Q: What surface of the target does the binder cover?

A: The target is a RidA family protein from Actinomycetota, and the site is a short helical stretch with the loop residue just before it. One end is acidic, the other is basic, and alanines, a proline and a tyrosine lie along the way.

Q: Here is the target sequence: MMAGKVVRSHAIEEAHAHPEMIRSGAFSPAVKAGPFLYVSGCIAGDVSKDMTGQAKEEFEFIKVVLGEAGFELADVVKLQAFLTDTADYPAYSKVRKNYFPDEPPASTAVITKLLVPGALLEIDVVAYREDA

And here is the starting design, an 84-residue minibinder: MTEEEAIREFERNMAELEERYKKMNPAQRAKVDRALKGYLDEIEDHGADVDIPPLDTIKDPNLRALAKMMRALAAIIAIRKRRQ

In silico complex, binder last:
Amino acid sequence: MMAGKVVRSHAIEEAHAHPEMIRSGAFSPAVKAGPFLYVSGCIAGDVSKDMTGQAKEEFEFIKVVLGEAGFELADVVKLQAFLTDTADYPAYSKVRKNYFPDEPPASTAVITKLLVPGALLEIDVVAYREDA
Amino acid sequence: MTEEEAIREFERNMAELEERYKKMNPAQRAKVDRALKGYLDEIEDHGADVDIPPLDTIKDPNLRALAKMMRALAAIIAIRKRRQ
């Protein structure tokens, strides 16, 4: 049985929208389980931005988490996106494609309500490295 | 699909969207305008690879009409790119 390892760092705390939740242990920013890295759902810190702005913040934070665990965006194999409004999907899709310009990960996108008022988007990812 | 078929489909869907747009209130127009801008921006960067959700998952009929038009436009772009 393989136990997951929580990924924590000062860099993740500095970049997170809610650093006190990271410091308190309310949730793990990511968990490494063998060659896989599971990254917690991410919402933009500044929810007053439009979809383009929120998506960029979320992908930039995901890059920080991946980097602290020795992964990079190219290692992402699955992405889940939770949007609040279909009207924002094209803007989200454009940003996603800019962050994954080559072969994109497997992807699921759904419309739902989110816990944080003003949030347009929440993203989680799974990354894989054969030598991780 | 031939280029002629894609153009006819685009024109049909454009006409439907224009008729719907005339009947929209300001909030409905704002949603359609936002989505249209997003689709056009994505096409500018990625051409015919624009992601359009399956039409039957789009519950807002105005956004569905827009998506139909954008799907036809993407088809035209793809056809013309293959001819170059």
């Amino acid at each position: 049985m393989m136990a997951g390892k929580v990924v924590r760092s000062h860099a993740i705390e500095e970049a997170h929208a809610h650093p006190e939740m990271i410091r308190s242990g309310a949730f793990s920013p990511a968990v490494k389980a063998g060659p896989f890295l599971y990254v917690s759902g991410c919402i933009a810190g500044d929810v007053s931005k439009d979809m383009t702005g929120q998506a960029k913040e979320e992908f930039e934070f995901i890059k920080v988490v991946l980097g602290e665990a020795g992964f990079e965006l190219a290692d992402v194999v699955k992405l889940q996106a939770f949007l609040t409004d279909t009207a924002d999907y094209p803007a989200y899709s454009k940003v996603r494609k800019n962050y994954f310009p080559d072969e994109p990960p497997a992807s699921t996108a759904v419309i739902t309500k989110l816990l944080v008022p003003g949030a347009l988007l929440e993203i989680d990812v799974v990354a894989y490295r054969e030598d991780a | 699909m031939t280029e002629e078929e894609a153009i006819r489909e685009f024109e049909r869907n454009m006409a439907e969207l224009e008729e719907r747009y005339k009947k929209m209130n300001p909030a409905q127009r704002a949603k359609v305008d936002r989505a249209l801008k997003g689709y056009l921006d994505e096409i500018e960067d990625h051409g015919a690879d624009v992601d359009i959700p399956p039409l039957d998952t789009i519950k807002d009929p105005n956004l569905r009409a827009l998506a139909k038009m954008m799907r036809a436009l993407a088809a035209i772009i793809a056809i013309r790119k293959r001819r170059q």

What evidence do we have about its variants?

A: Both the structures and the effects on binding are computed from modelled interfaces, not measured. Each variant is built on the running best and compared with it.

Q: What does Ile7→Leu do in the binder's first helix?

A: Predicted binding is about the same. The starting design has no reliable placement on the target, and Leu7 makes no consistent contact, so the start remains the running best.

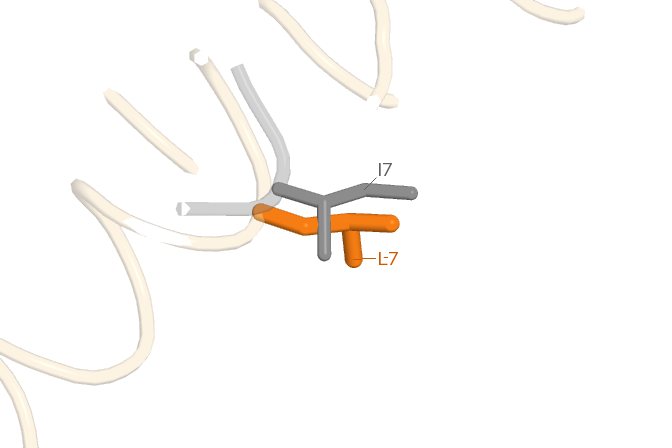
Ile7→Leu, with the old side chain gray and the new one orange; target residues, blue in close-ups, are too distant to appear here. Dashes in these pictures mark polar contacts in a single prediction; only those that persist from model to model count as bonds in the text.

Q: And Ala35→Gly with His46→Glu, in the second helix?

A: The pair comes out level in the prediction and is dropped. The binder still has no settled position, so there are no trustworthy contacts to interpret.

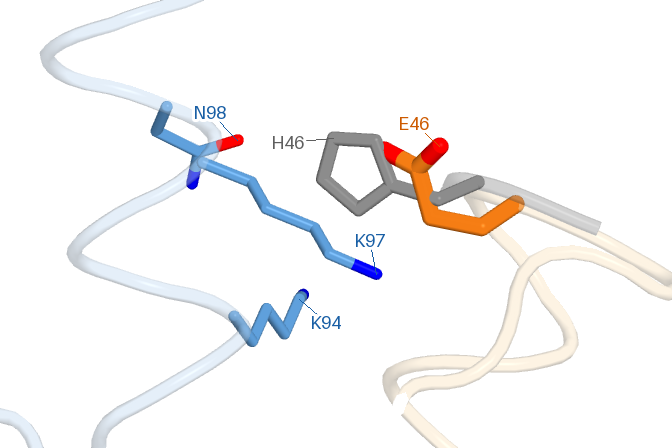
His46→Glu, with target Lys94, Lys97 and Asn98.

Q: What about Glu42→Phe, in the same helix?

A: It comes out far ahead in the prediction and becomes the running best. The binder now has a defined placement, with Phe42 against target Ser93, Lys94 and Lys97. Lysines might seem to call for glutamate, but their charges sit at the ends of long hydrocarbon stems, which plausibly make a good bed for an aromatic ring.

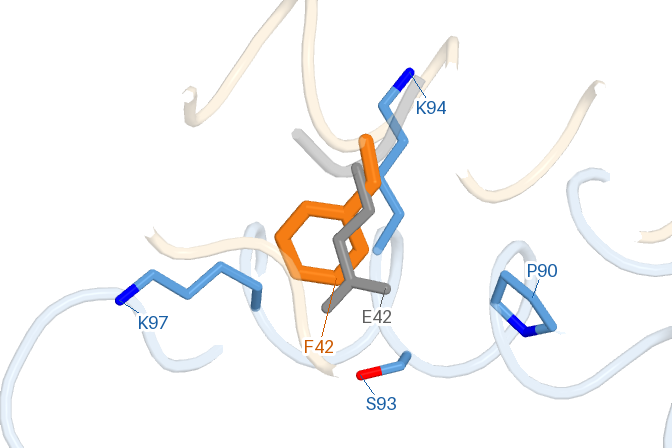
Glu42→Phe, with target Pro90, Ser93, Lys94 and Lys97.

Q: How does Gly38→Glu fare, one turn earlier?

A: It is predicted to diminish binding sharply. Binder Gly38 just grazes target Pro90 and Ala91, and with glutamate the placement becomes uncertain. The helix probably passes too close to the target here to fit a long side chain.

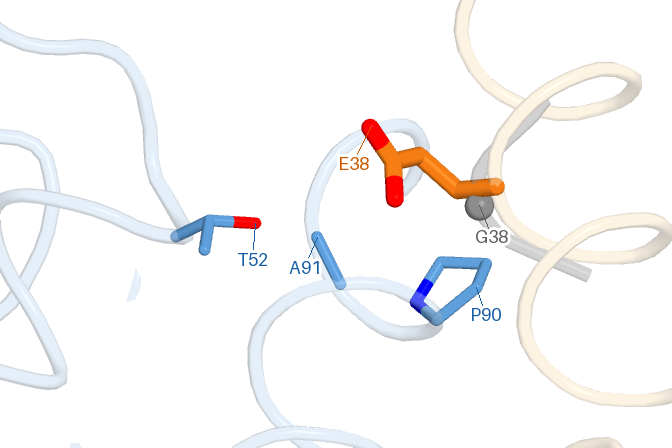
Gly38→Glu, with target Thr52, Pro90 and Ala91.

Q: What happens with Phe42→Tyr plus Asp51→Leu?

A: This variant falls far behind in the prediction and has no dependable placement. Asp51, in a binder loop, normally hydrogen-bonds to target Tyr89 and Ser93 and forms a salt bridge with Arg96. Leucine can do neither, which makes it a suspect, though this pair cannot separate the two substitutions.

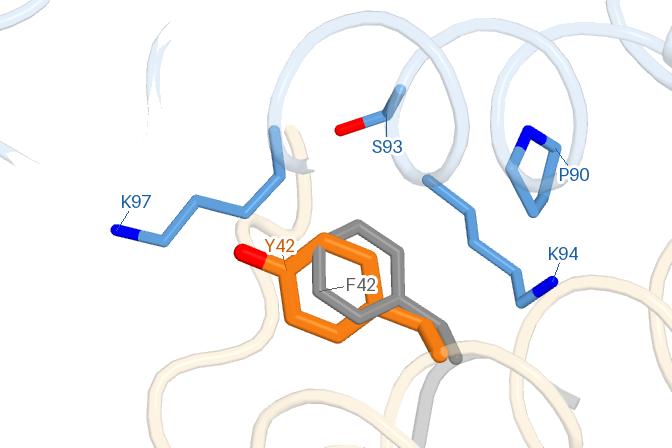
Phe42→Tyr, with target Pro90, Ser93, Lys94 and Lys97.

Q: And Lys31→Tyr in the second helix, with Pro53→Tyr in the loop?

A: Together they are predicted to diminish binding greatly. Binder Tyr31 still touches target Ala87 but trades lysine's salt bridge with Asp85 for a hydrogen bond and packing. Tyr53 rests on target Tyr89 as proline does, while binder Arg34 stops packing against target Asp88. The lost charge pair may matter, but neither substitution is isolated.

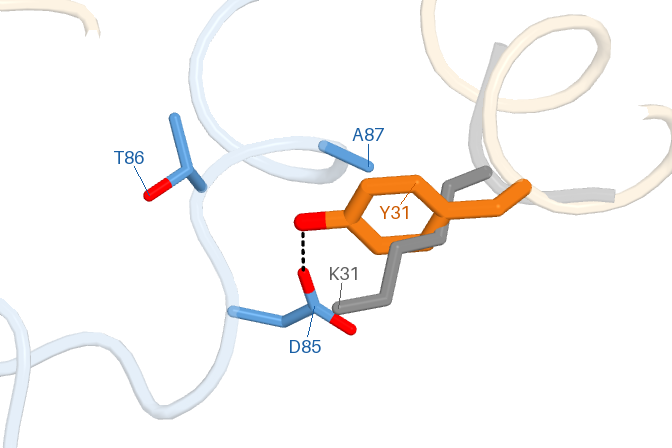
Lys31→Tyr, with target Asp85, Thr86 and Ala87.

Q: What does His46→Phe do?

A: It is predicted to boost binding, and joins Phe42 in the running best. In the binder's second helix, histidine touches target Lys97 and hydrogen-bonds to Asn98. Phenylalanine gives up that bond and lies against both Lys94 and Lys97. Covering the lysine stems seems to be worth more than the polar contact.

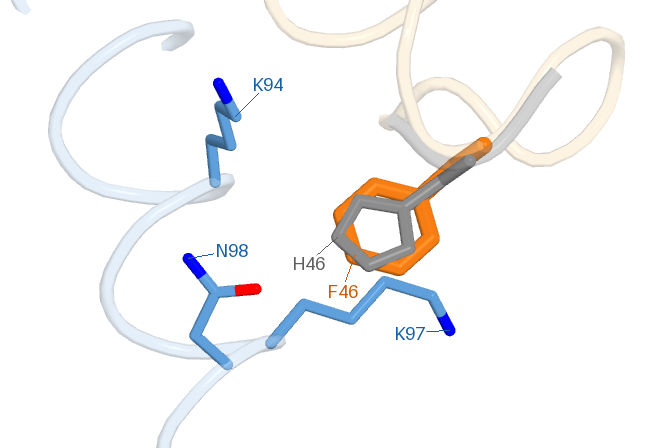
His46→Phe, with target Lys94, Lys97 and Asn98.

Q: How about Phe42→Trp?

A: It comes out behind in the prediction. Tryptophan meets the same target residues, Ser93, Lys94 and Lys97. Binder Asp41 gains packing against target Lys94, while binder Arg34 loses its packing against Asp88. The larger ring may shift the helix, but the contacts do not clearly explain the loss.

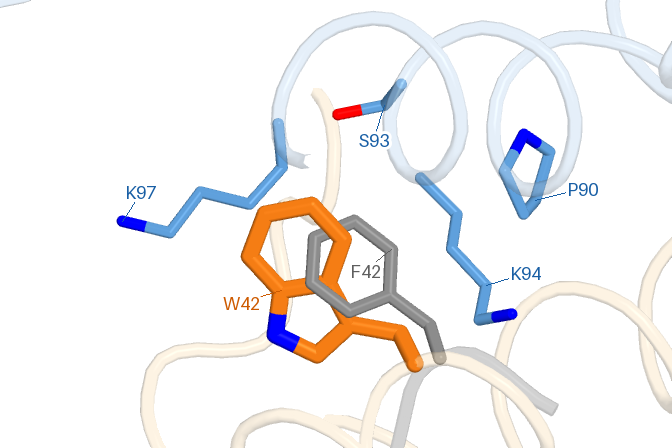
Phe42→Trp, with target Pro90, Ser93, Lys94 and Lys97.

Q: What comes of Lys31→Ile with Asp45→Ala?

A: The prediction puts it far behind, with no clear docking position. Two salt bridges from the second helix are removed at once: binder Lys31 to target Asp85, and binder Asp45 to target Lys94. Lying toward opposite ends of the site, they may help orient the helix, though their separate shares are unknown.

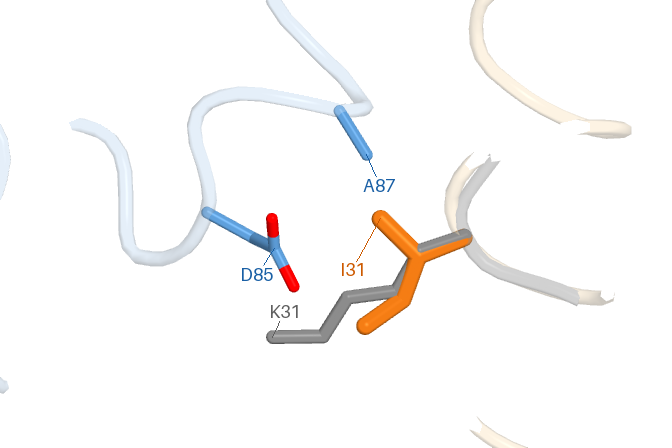
Lys31→Ile, laid onto the earlier design's pose, with target Asp85 and Ala87.

Q: And Ala35→Met?

A: Predicted binding holds steady, so alanine stays. Binder Ala35 touches target Ala87, and methionine reaches Pro90 as well. There appears to be room here, but an added contact need not bring a gain.

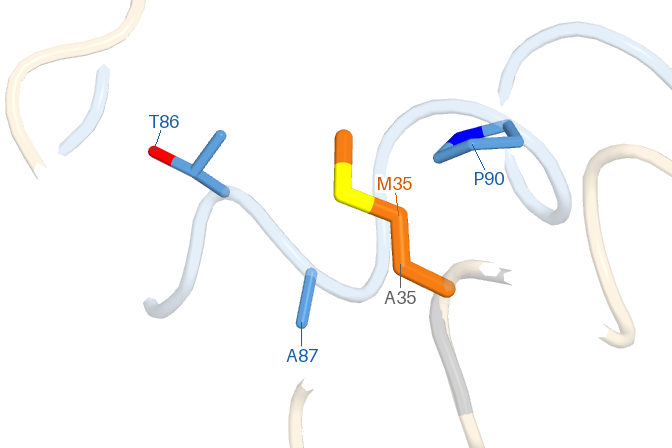
Ala35→Met, with target Thr86, Ala87 and Pro90.

Q: What about Arg34→Lys, next door?

A: It ties in the prediction, and arginine is retained. Either side chain forms salt bridges with target Asp85 and Asp88. Lysine adds contact with target Ala87, while binder Lys31 loses its packing against Asp85. The positive charge probably matters more than the group that carries it.

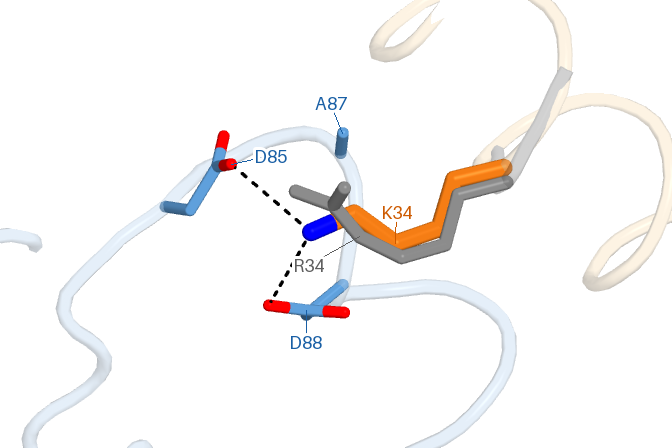
Arg34→Lys, with target Asp85, Ala87 and Asp88.

Q: What does Phe42→Tyr do by itself?

A: It leaves predicted binding about unchanged, so Phe42 remains. Tyrosine keeps contact with target Ser93 and Lys94, though not Lys97. A ring of similar size seems acceptable, which points toward Asp51→Leu as the trouble in the earlier pair, although that variant lacks Phe46.

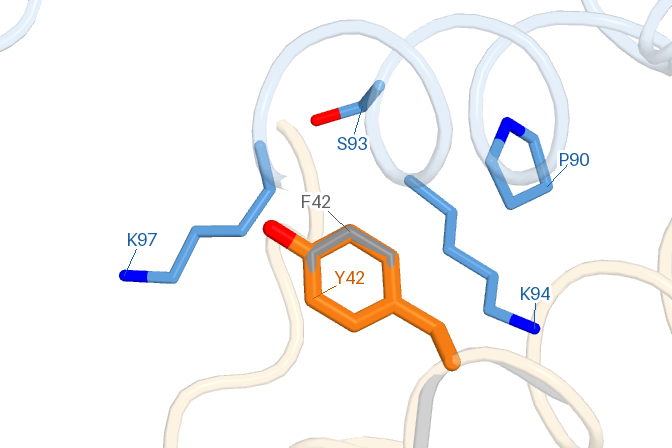
Phe42→Tyr, with target Pro90, Ser93, Lys94 and Lys97.

Q: And Asp51→Ala?

A: This substitution alone is predicted to diminish binding severely. Alanine only brushes target Tyr89, Ser93 and Arg96, where aspartate supplies hydrogen bonds and a salt bridge. The loop's carboxylate appears to be an anchor, able to accept bonds from hydroxyl groups while pairing with arginine.

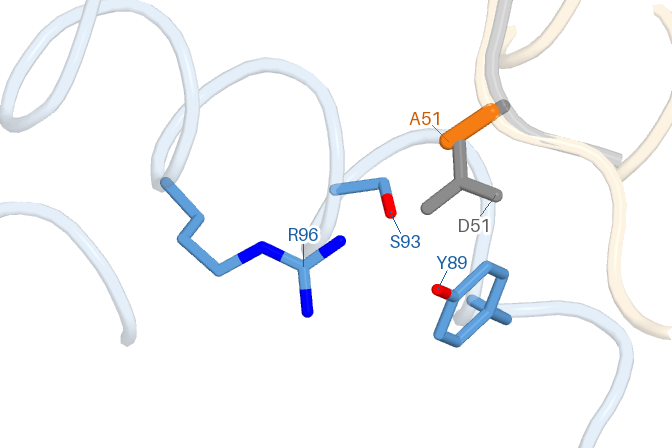
Asp51→Ala, with target Tyr89, Ser93 and Arg96.

Q: How does Phe42→Glu fare, with Phe46 in place?

A: It lands far behind in the prediction. Glutamate hydrogen-bonds to target Ser93, touches Lys94 and forms a salt bridge with Lys97, which also gains a backbone hydrogen bond with binder Asp49. However, binder Asp51 loses its hydrogen bond and packing with Ser93. The new polar contacts, which compete with water, apparently cannot repay losing the ring and disturbing the loop.

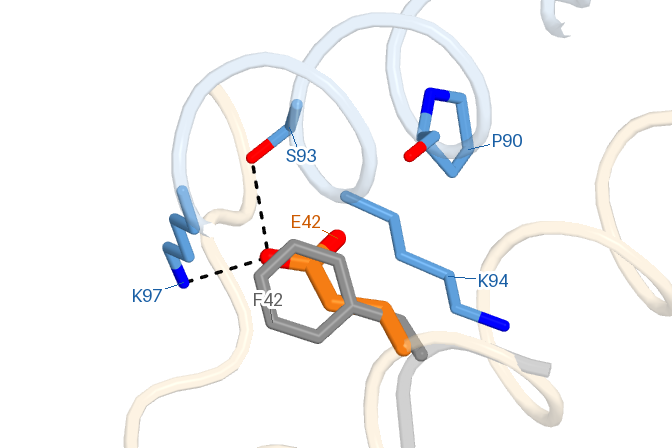
Phe42→Glu, with target Pro90, Ser93, Lys94 and Lys97.

Q: What if Asp41→Leu accompanies Phe42→Glu?

A: That too comes out far behind in the prediction. Binder Leu41 leans on target Lys94, which aspartate scarcely reaches. Glu42 makes the same polar contacts as before, and binder Asp51 again loses packing against target Ser93. A hydrophobic neighbour does not seem to replace the ring.

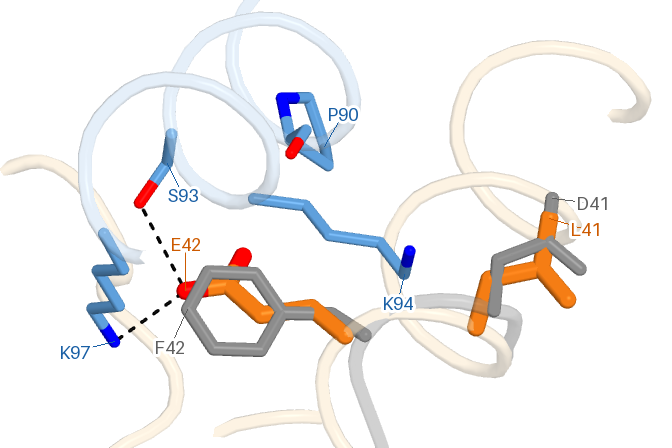
Phe42→Glu and Asp41→Leu, with target Pro90, Ser93, Lys94 and Lys97.

Q: What is the effect of Asp45→Pro?

A: It is expected to diminish binding greatly, and the binder's placement becomes unreliable. Aspartate lies against target Lys94 and pairs with its charge. Proline removes that charge and, lacking a backbone amide hydrogen, tends to disrupt helices. Either effect could contribute.

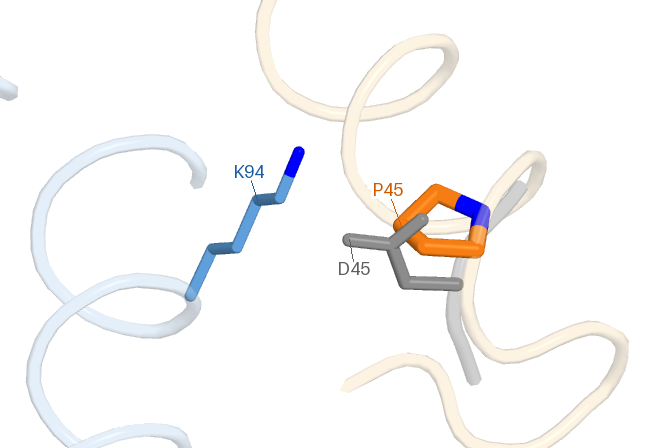
Asp45→Pro, with target Lys94.

Q: And Phe42→Glu with Ile58→Met, in the loop?

A: The pair trails far behind in the prediction. Binder residue 58 hardly reaches target Thr86 with either side chain. Glu42 again bonds with target Ser93 and Lys97, while binder Asp51 loses its hold on Ser93. This resembles Phe42→Glu alone, which likely accounts for the result.

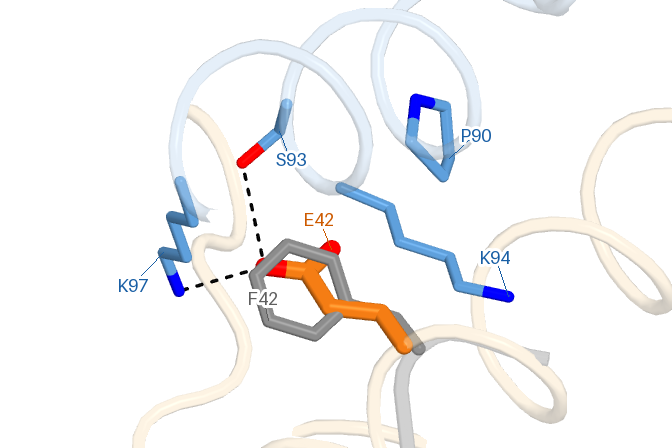
Phe42→Glu, with target Pro90, Ser93, Lys94 and Lys97.

Q: How about Gly38→Met?

A: Predicted binding diminishes steeply. Glycine's light touch on target Pro90 and Ala91 gives way to an uncertain placement. Since charged glutamate and nonpolar methionine fare alike, lack of space is a likelier cause than charge.

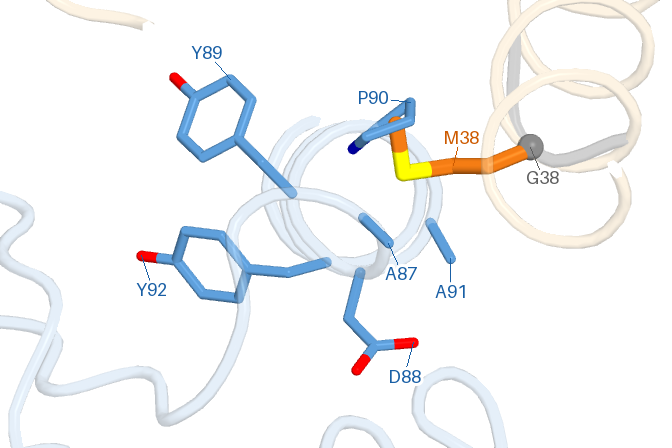
Gly38→Met, laid onto the earlier design's pose, with target Ala87 through Tyr92, including Pro90 and Ala91.

Q: What do Lys31→Arg and Asp45→Glu do together?

A: They come out ahead in the prediction, and both enter the running best. Binder Arg31 keeps the salt bridge with target Asp85 and the contact with Ala87. Glu45 keeps the packing and salt bridge with target Lys94 and adds a hydrogen bond to Asn98. Elsewhere, binder Asp41 settles against Lys94, and binder Arg34 loses packing against target Asp88. Longer reach with the same charges may help, but neither substitution can be credited alone.

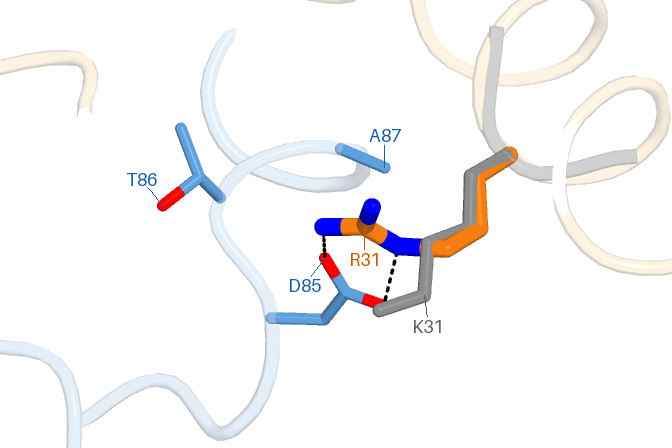
Lys31→Arg, with target Asp85, Thr86 and Ala87.

Q: Which design is best overall?

A: The one carrying Lys31→Arg, Glu42→Phe, Asp45→Glu and His46→Phe. It comes out far ahead of the start in the prediction, with a confidently modelled interface. Its sequence is: MTEEEAIREFERNMAELEERYKKMNPAQRARVDRALKGYLDFIEEFGADVDIPPLDTIKDPNLRALAKMMRALAAIIAIRKRRQ

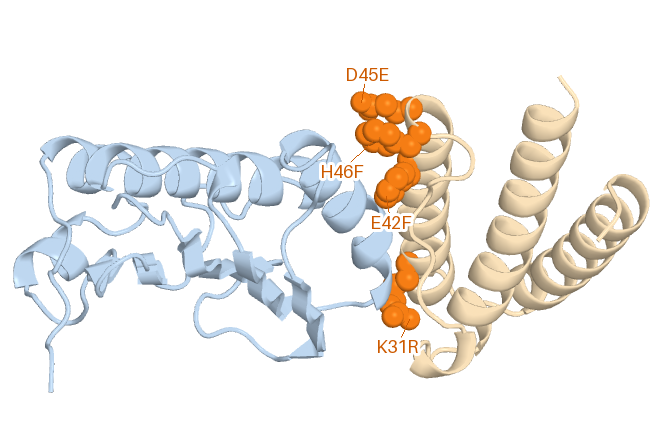
The final complex, with the target pale blue, the binder pale orange and the side chains that differ from the start as orange spheres.

Q: What does this target want from a binder?

A: The predictions favor aromatic rings over the stems of target Lys94 and Lys97: phenylalanine or tyrosine at binder position 42, and phenylalanine at 46. They also favor Asp51 in the binder's loop, engaging target Tyr89, Ser93 and Arg96.

Matched charges complete the pattern, with positive side chains at binder positions 31 and 34 facing the target's Asp85 and Asp88, and an acid at 45 facing Lys94. In the final model, binder Ala35, Tyr39, Pro53 and Leu63 add packing across target Thr86, Ala87, Tyr89 and Pro90.

The predictions argue against long side chains in place of binder Gly38, glutamate or tryptophan at 42, proline at 45, and removing the carboxylate at 51. Variants that give up the salt bridge at 31 also fall behind, though always alongside another substitution.